Engineer: An arginine on a loop of our target, a DUF4440 domain-containing protein from Tessaracoccus, meets several residues of the starting nanobody. Binder numbering runs sequentially along the chain, not by an antibody scheme.

Target: MDKASGQDVVRLEKELLTSPTRANAARLELLFHPEFTEVGRSGRLWSRKQIIAGLLSEDEWPKVATEDWNVQELSHKVVMVTYQARQGLRVSRHVSIWIRGKAGLQLRYHHATIVPDVALSR

Starting binder: EVQLVESGGGLVQAGGSLRLSCAASGRTFSIDAMGWFRQAPGKERTFVARIDWDDGSTYYADSVKGRFTISRDNAKNTVYLQMNSLKPEDTAIYYCAASVDGYGNLYFVYWGQGTQVTVSS

Predicted structure:
């Protein structure tokens, strides 16, 4: 695996969108940085423990469409990825910060924001 | 974890009505939306309707606007889909779905078993 590639970060982010990984405790422990936090679509702050517990409780579900992927290496150890996710008529934009450390790339922070229906109007 | 149980499906003639129900149980405090999707034979599951938990806003697929109404029980974690003026094209398995806040990148991660709706001409 090319640890310096922005493609690795996109692949890892997409992996976290799949039911097999979201149901795999050992894999989640590897991918989530010890200090991981997330701000959800409502603005609520979630801890690593809460996120892992929630993921492990999910049903298996249909794939979510993703688009508009962008990757920026902010430094040698810090990669920011952004994208849009869509399921039904609900759209959100996401940012994730991945940190390159001794255990490989780990997700340090995730933030999701609802895209209002007015913004989707054409 | 959240469990969803649908009911109310069945066979109905075109022009008729049905009301679907979906009861949520378990860790329901984290639900931020509930909705309905449907899957016709050989097709992908598609969006039908959504109700947001915080302000009660509703959203509909174009194919059902004006005919279907999503609502929620004012006291409980139950949503309904009132389906009027049914057409043969509405024939599908209808799935209830719930969205929870703060669980990664996705909206609907809890799903019911589905209930069959068949509209005969």
């Amino acid at each position: 695996m090319d640890k310096a590639s922005g493609q690795d970060v996109v692949r890892l982010e997409k992996e976290l969108l799949t039911s097999p990984t979201r149901a795999n405790a050992a894999r989640l422990e590897l991918l989530f940085h010890p200090e991981f936090t997330e701000v959800g679509r409502s603005g609520r702050l979630w801890s690593r423990k809460q996120i892992i517990a929630g993921l492990l409780s999910e049903d298996e579900w249909p794939k979510v469409a993703t688009e508009d992927w962008n990757v920026q290496e902010l430094s040698h150890k810090v990669v920011m990825v952004t994208y849009q996710a869509r399921q039904g008529l609900r759209v959100s934009r996401h940012v994730s910060i991945w940190i390159r450390g001794k255990a490989g790339l780990q997700l340090r922070y995730h933030h999701a924001t609802i895209v209002p229906d007015v913004a989707l109007s054409r | 974890e959240v469990q969803l149980v649908e009911s109310g499906g069945g066979l109905v003639q075109a022009g008729g009505s049905l009301r679907l129900s979906c009861a949520a149980s378990g860790r329901t405090f984290s639900i931020d939306a509930m909705g309905w999707f449907r899957q016709a034979p050989g097709k992908e599951r598609t969006f039908v309707a959504r109700i947001d938990w915080d302000d009660g806003s509703t959203y509909y697929a174009d194919s059902v606007k004006g005919r279907f109404t999503i609502s929620r029980d004012n006291a409980k974690n139950t949503v309904y889909l009132q389906m009027n003026s049914l057409k043969p094209e509405d024939t599908a398995i209808y799935y209830c779905a719930a969205s929870v806040d703060g669980y990664g990148n996705l909206y609907f991660v809890y799903w019911g078993q589905g209930t069959q709706v068949t509209v005969s001409s």

Analyst: That is target R41, which pairs with binder D32 and hydrogen-bonds to CDR3. All structures and binding effects here are computed, not measured.

Engineer: We begin with G102D/N105S in CDR3. Binder G102 grazes target E38, W46 and I51, and binder N105 grazes target R22. Should this bind worse than the starting baseline?

Analyst: Yes, it is predicted to bind worse, so we drop it. No reliable pose emerges. Aspartate may be unwelcome beside target E38, but the edits are not separated.

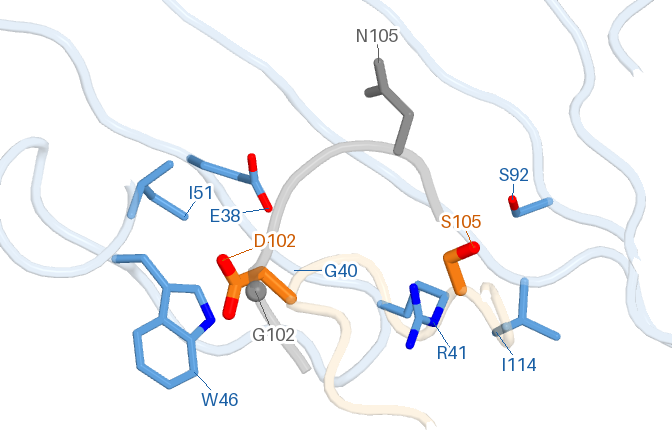
G102D/N105S overlaid on the earlier pose near target E38, R41 and W46, with old side chains gray, new ones orange and target residues blue. Here and below, any dashes link polar atoms that lie close in one sampled model; a bond that most other predictions lack is treated as absent in the text.

Engineer: Binder T103 and Y104 come next, through Y103T/G104Y. The old Y103 rests on target G54, and G104 makes a backbone hydrogen bond to target E38. What does this do to binding?

Analyst: It strengthens predicted binding and becomes the baseline. T103 keeps the G54 contact, and both new residues bond to target R22 through their backbones. Y104 packs against target L16, F36, L55, L107 and H110 and hydrogen-bonds to E13 and S96. Filling a greasy pocket while satisfying its polar groups probably helps, though the threonine may contribute too.

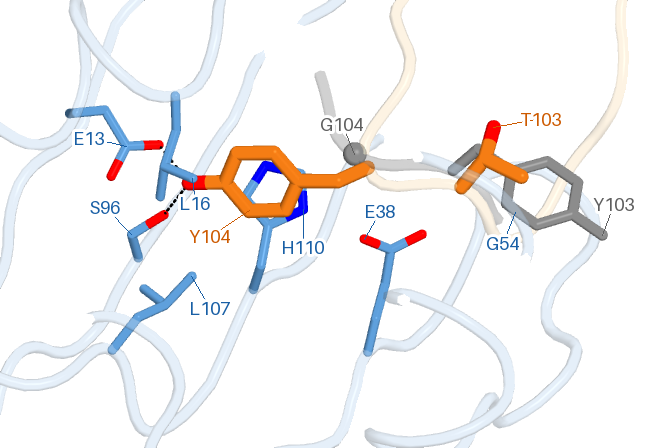
Y103T/G104Y with target E13, L16, G54, S96 and H110.

Engineer: Binder V109 lies against target E58 and W61, pairing backbones with D59. Your verdict on V109L: tighter, looser or the same?

Analyst: Looser, by prediction, so valine stays. The pose is uncertain, but valine's branching favors an extended backbone, which leucine may support less well.

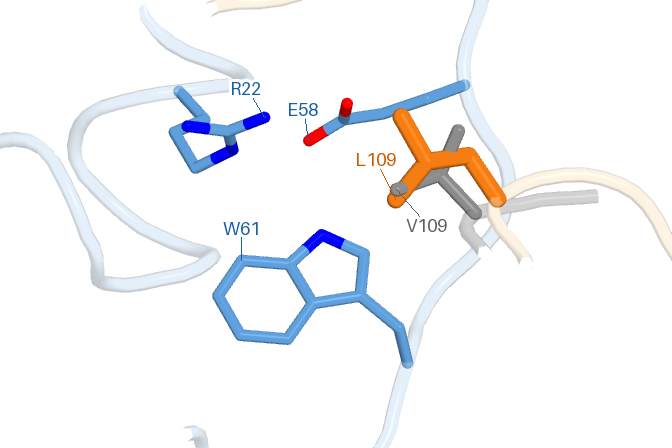
V109L with target R22, E58 and W61.

Engineer: Binder L106 packs against target W61, V64, A85 and H94, with a backbone bond to R41. With L106M, would binding suffer?

Analyst: No, it is expected to hold steady, and the baseline keeps leucine. Methionine retains target R41, W61 and V64, trading A85 and H94 for L17 and R22. One flexible hydrophobic side chain seems able to replace the other.

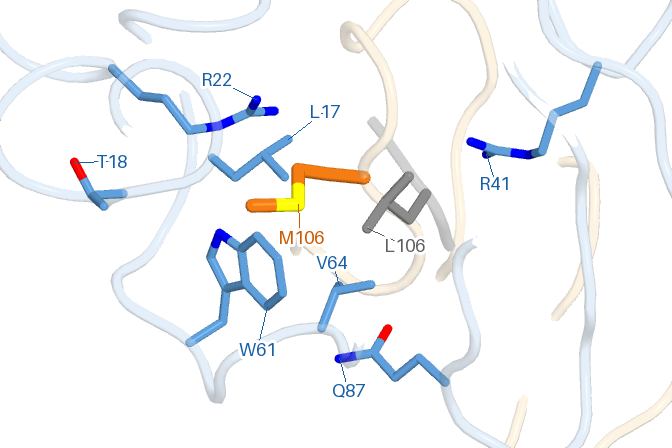
L106M with target L17, R22, W61 and V64.

Engineer: Binder Y104 fills its pocket and bonds to target E13 and S96. Should Y104W bind worse than the baseline?

Analyst: Yes, the prediction is worse, so tyrosine stays. Tryptophan still packs against target L16, L107 and H110 and bonds to E38, but loses the E13 and S96 hydrogen bonds and the F36 and L55 packing. The pocket apparently suits tyrosine's size and hydroxyl better.

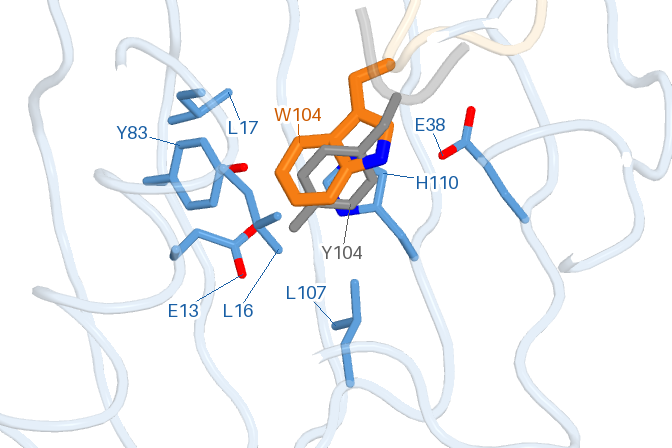
Y104W with target E13, L16, E38 and H110.

Engineer: Binder R50, in CDR2, lies against target R90 despite their like charges. Binder G102 brushes target E38, W46, Q50 and I51. What does R50Y/G102R do?

Analyst: It weakens predicted binding and is dropped. Y50 packs on target R90 without the repulsion, and R102 reaches target W46 and I51, yet binder T103 and W111 lose packing. The contacts don't clearly explain the result. Both variants replacing G102 fare worse, so its flexibility may matter, though neither isolates it.

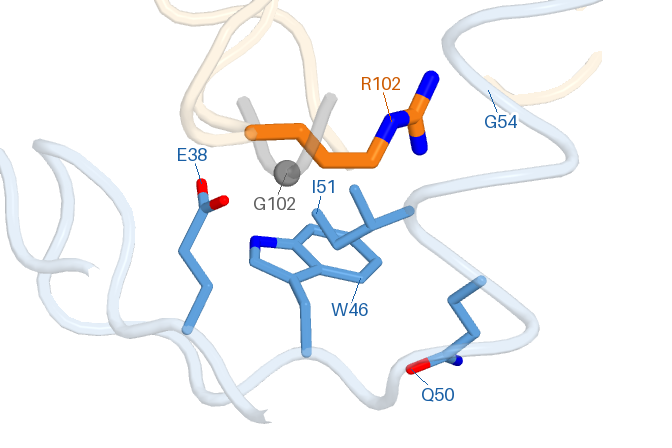
G102R with target E38, W46, Q50 and I51.

Engineer: Binder Y107 covers target Q87, R90 and V91, while binder Y110 bonds to target S57 and touches E58. Is Y107R/Y110D tighter, looser or the same?

Analyst: Far looser in the prediction, with no dependable pose, so we discard it. Each edit removes a ring and puts a charge near a like one, arginine by target R90 and aspartate by target E58. Either could be responsible.

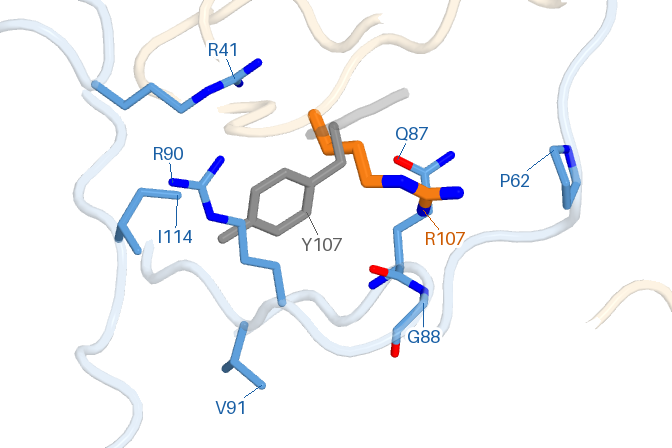
Y107R overlaid on the earlier pose near target R41, Q87 and R90.

Engineer: Binder D101 sits near target E38 and hydrogen-bonds to R41's backbone, S42 and W46. Binder Y104 bonds to target E13 and S96. Would binding suffer with D101Y/Y104F?

Analyst: Yes, the model has it suffering badly, and the baseline stands. No pose is trustworthy. Removing both the carboxylate and the pocket hydroxyl plausibly strips polar anchors from two places at once.

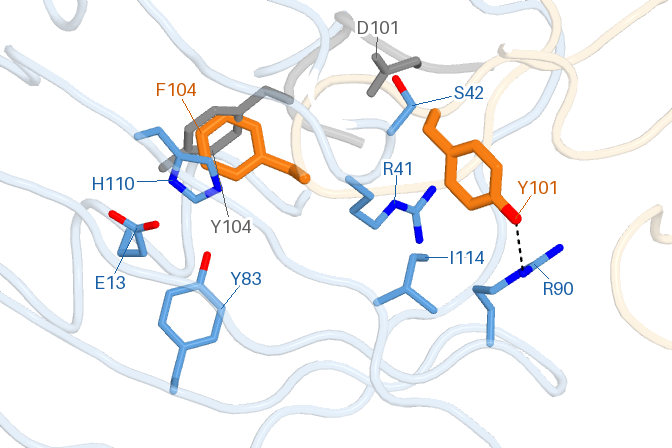
D101Y/Y104F with target E13, R41, S42 and H110.

Engineer: Binder S99 hydrogen-bonds to target R41, and binder Y107 lies across target Q87, R90 and V91. Should S99E/Y107A bind worse?

Analyst: Yes, worse is the prediction, so it goes no further. The pose is unresolved. Glutamate might seem suited to the nearby arginines, but it may fit poorly, or losing the ring may outweigh any benefit.

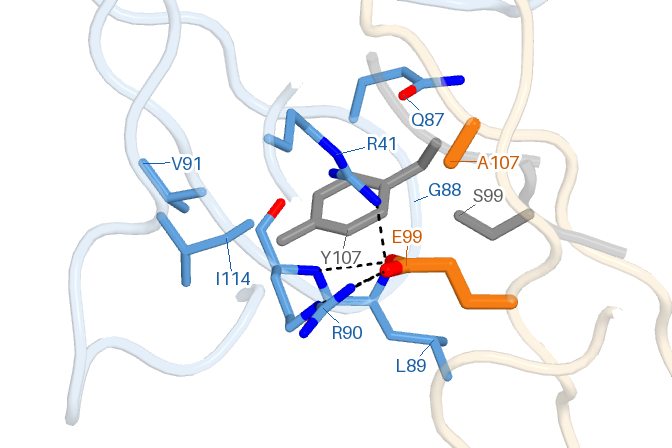
S99E/Y107A with target R41, Q87 and R90.

Engineer: Binder D101 bonds to target R41, S42 and W46, and binder L106 packs by target W61 and V64. What does D101S/L106V do?

Analyst: It sharply weakens computed binding, leaves no convincing pose and is dropped. Both side chains shorten, so serine may miss the hydrogen bonds and valine the hydrophobic patch.

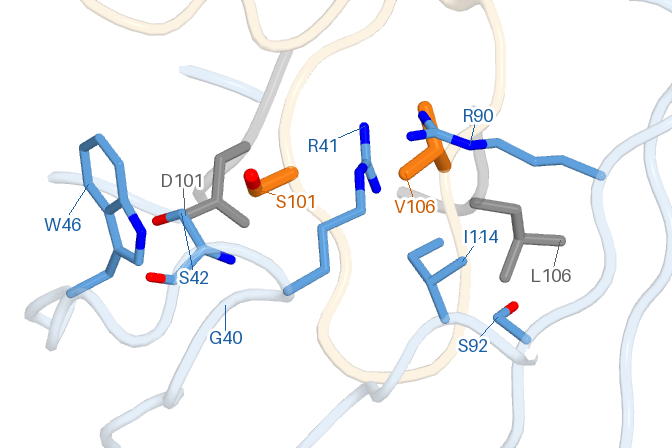
D101S/L106V overlaid on the earlier pose near target R41, S42 and W46.

Engineer: Binder V100 makes a backbone bond to target R41, and binder Y104 occupies the pocket by target E13. What is the verdict on V100L/Y104W?

Analyst: Much looser, as modelled, and we keep neither edit. No pose settles. Tryptophan alone gives a smaller loss, so leucine probably adds harm, perhaps by disturbing the backbone facing R41.

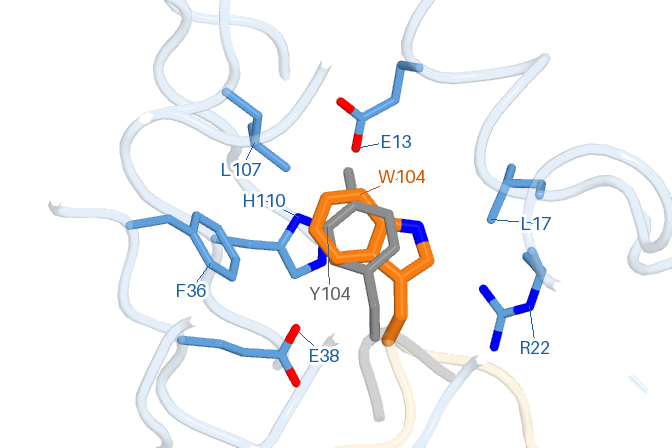
Y104W with target E13, F36, E38 and H110.

Engineer: Binder N105 makes a backbone bond to target R41, and binder Y107 contacts target Q87, R90 and V91. With N105G/Y107F, would binding suffer?

Analyst: No, predicted binding improves, giving a new baseline. G105 keeps its bond, while F107 only skims target R41 and Q87. Binder R50 and D101 gain hydrogen bonds to the backbones of target L89 and S42, respectively, and binder T103 leaves target G54. Glycine may let the loop settle, but neither edit can be credited alone.

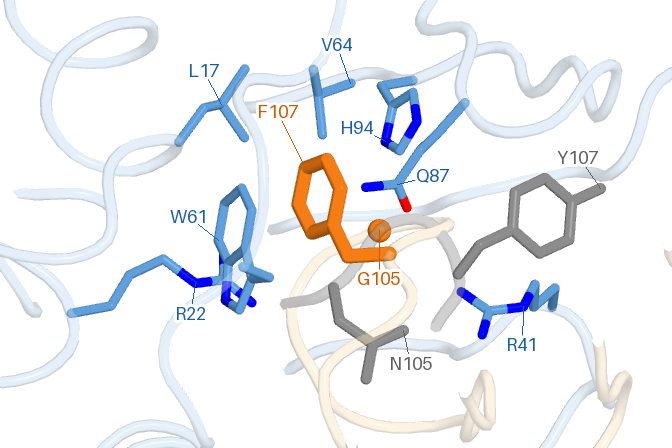
N105G/Y107F with target R22, R41, W61 and Q87.

Engineer: Binder Y59, in CDR2, rests on target D117 and L120, and binder V100 bonds to target R41 through its backbone. Should Y59R/V100G bind worse?

Analyst: Yes, far worse by prediction, so the baseline holds. Without a credible pose, I can only suggest that losing the ring costs packing or that glycine loosens CDR3 beside R41.

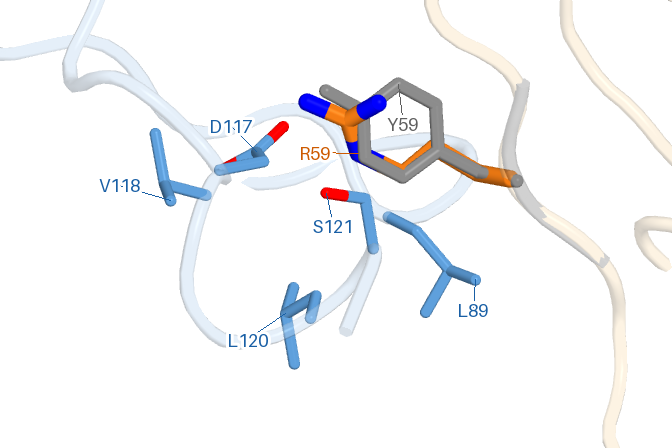
Y59R overlaid on the earlier pose near target D117 and L120.

Engineer: Binder D32, in CDR1, forms salt bridges with target R41 and R90. Binder T58 has no consistent target contact. What does D32P/T58R do?

Analyst: It greatly weakens predicted binding and is discarded. No firm pose appears. Proline removes the charge facing those arginines and constrains the backbone, a likely cause, though T58R may share the blame.

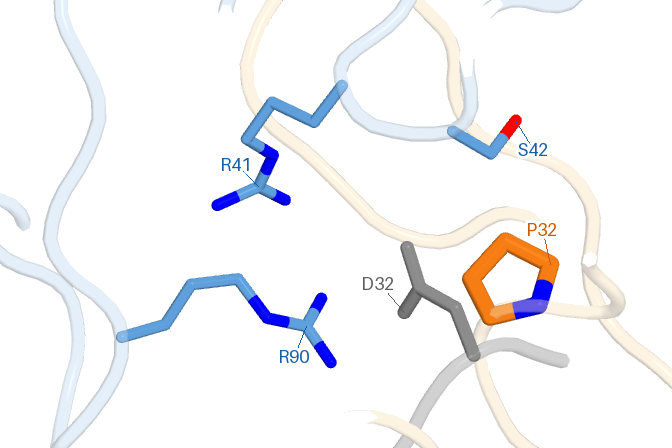
D32P with target R41, S42 and R90.

Engineer: Binder S99 now hydrogen-bonds to target R41 and R90. Is S99N tighter, looser or the same?

Analyst: Far tighter in the prediction, and it becomes the baseline. The pose shifts. N99 bonds to the backbones of target Q87 and L89 and packs against L89, as binder F37 and R50 now do. Binder F47 gains target L120 and gives up G88, while binder D32 loses its bridge to target R41. Asparagine's amide appears to grip this target loop, helping the binder close around its leucine.

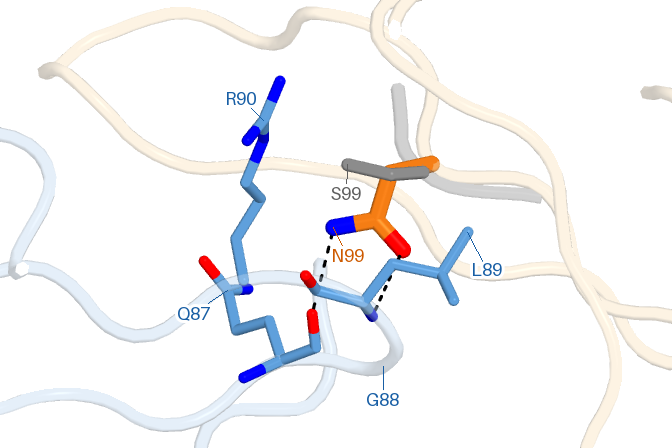
S99N with target Q87, G88, L89 and R90, the old binder overlaid on the new pose.

Engineer: Which design comes out best overall?

Analyst: The one carrying S99N/Y103T/G104Y/N105G/Y107F, which has a confident modelled interface and is predicted to bind far better than the start.

Final binder: EVQLVESGGGLVQAGGSLRLSCAASGRTFSIDAMGWFRQAPGKERTFVARIDWDDGSTYYADSVKGRFTISRDNAKNTVYLQMNSLKPEDTAIYYCAANVDGTYGLFFVYWGQGTQVTVSS

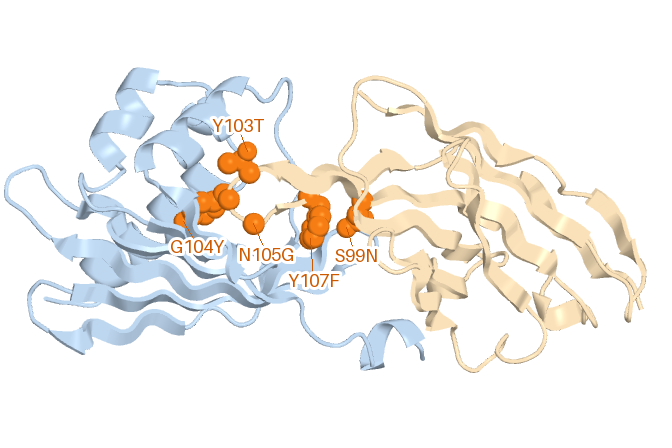
The final complex, with the target pale blue, the binder pale orange and side chains that differ from the start as orange spheres.

Engineer: What does this target want from a binder?

Analyst: The predictions favor tyrosine at binder 104, packing among target L16, L17 and L107 and bonding to E13, S96 and H110. They favor asparagine at binder 99 against the Q87 to L89 backbone, with binder A33, F37, F47, R50 and A97 surrounding target L89. Acidic side chains suit the arginines: in the final pose, binder D32 and D52 pair with target R90, and binder D101 with target R41.

Within CDR3, they also favor leucine or methionine at 106, a ring at 107, and valine at 100 and 109. Threonine at 103 and glycine at 105 belong to the best design, though each arrives with a partner edit.

The clearest predicted liabilities are tryptophan at binder 104 and leucine at 109. Paired edits also argue, less directly, against removing D32 or D101, replacing G102, or putting charges in place of the rings at 59, 107 and 110.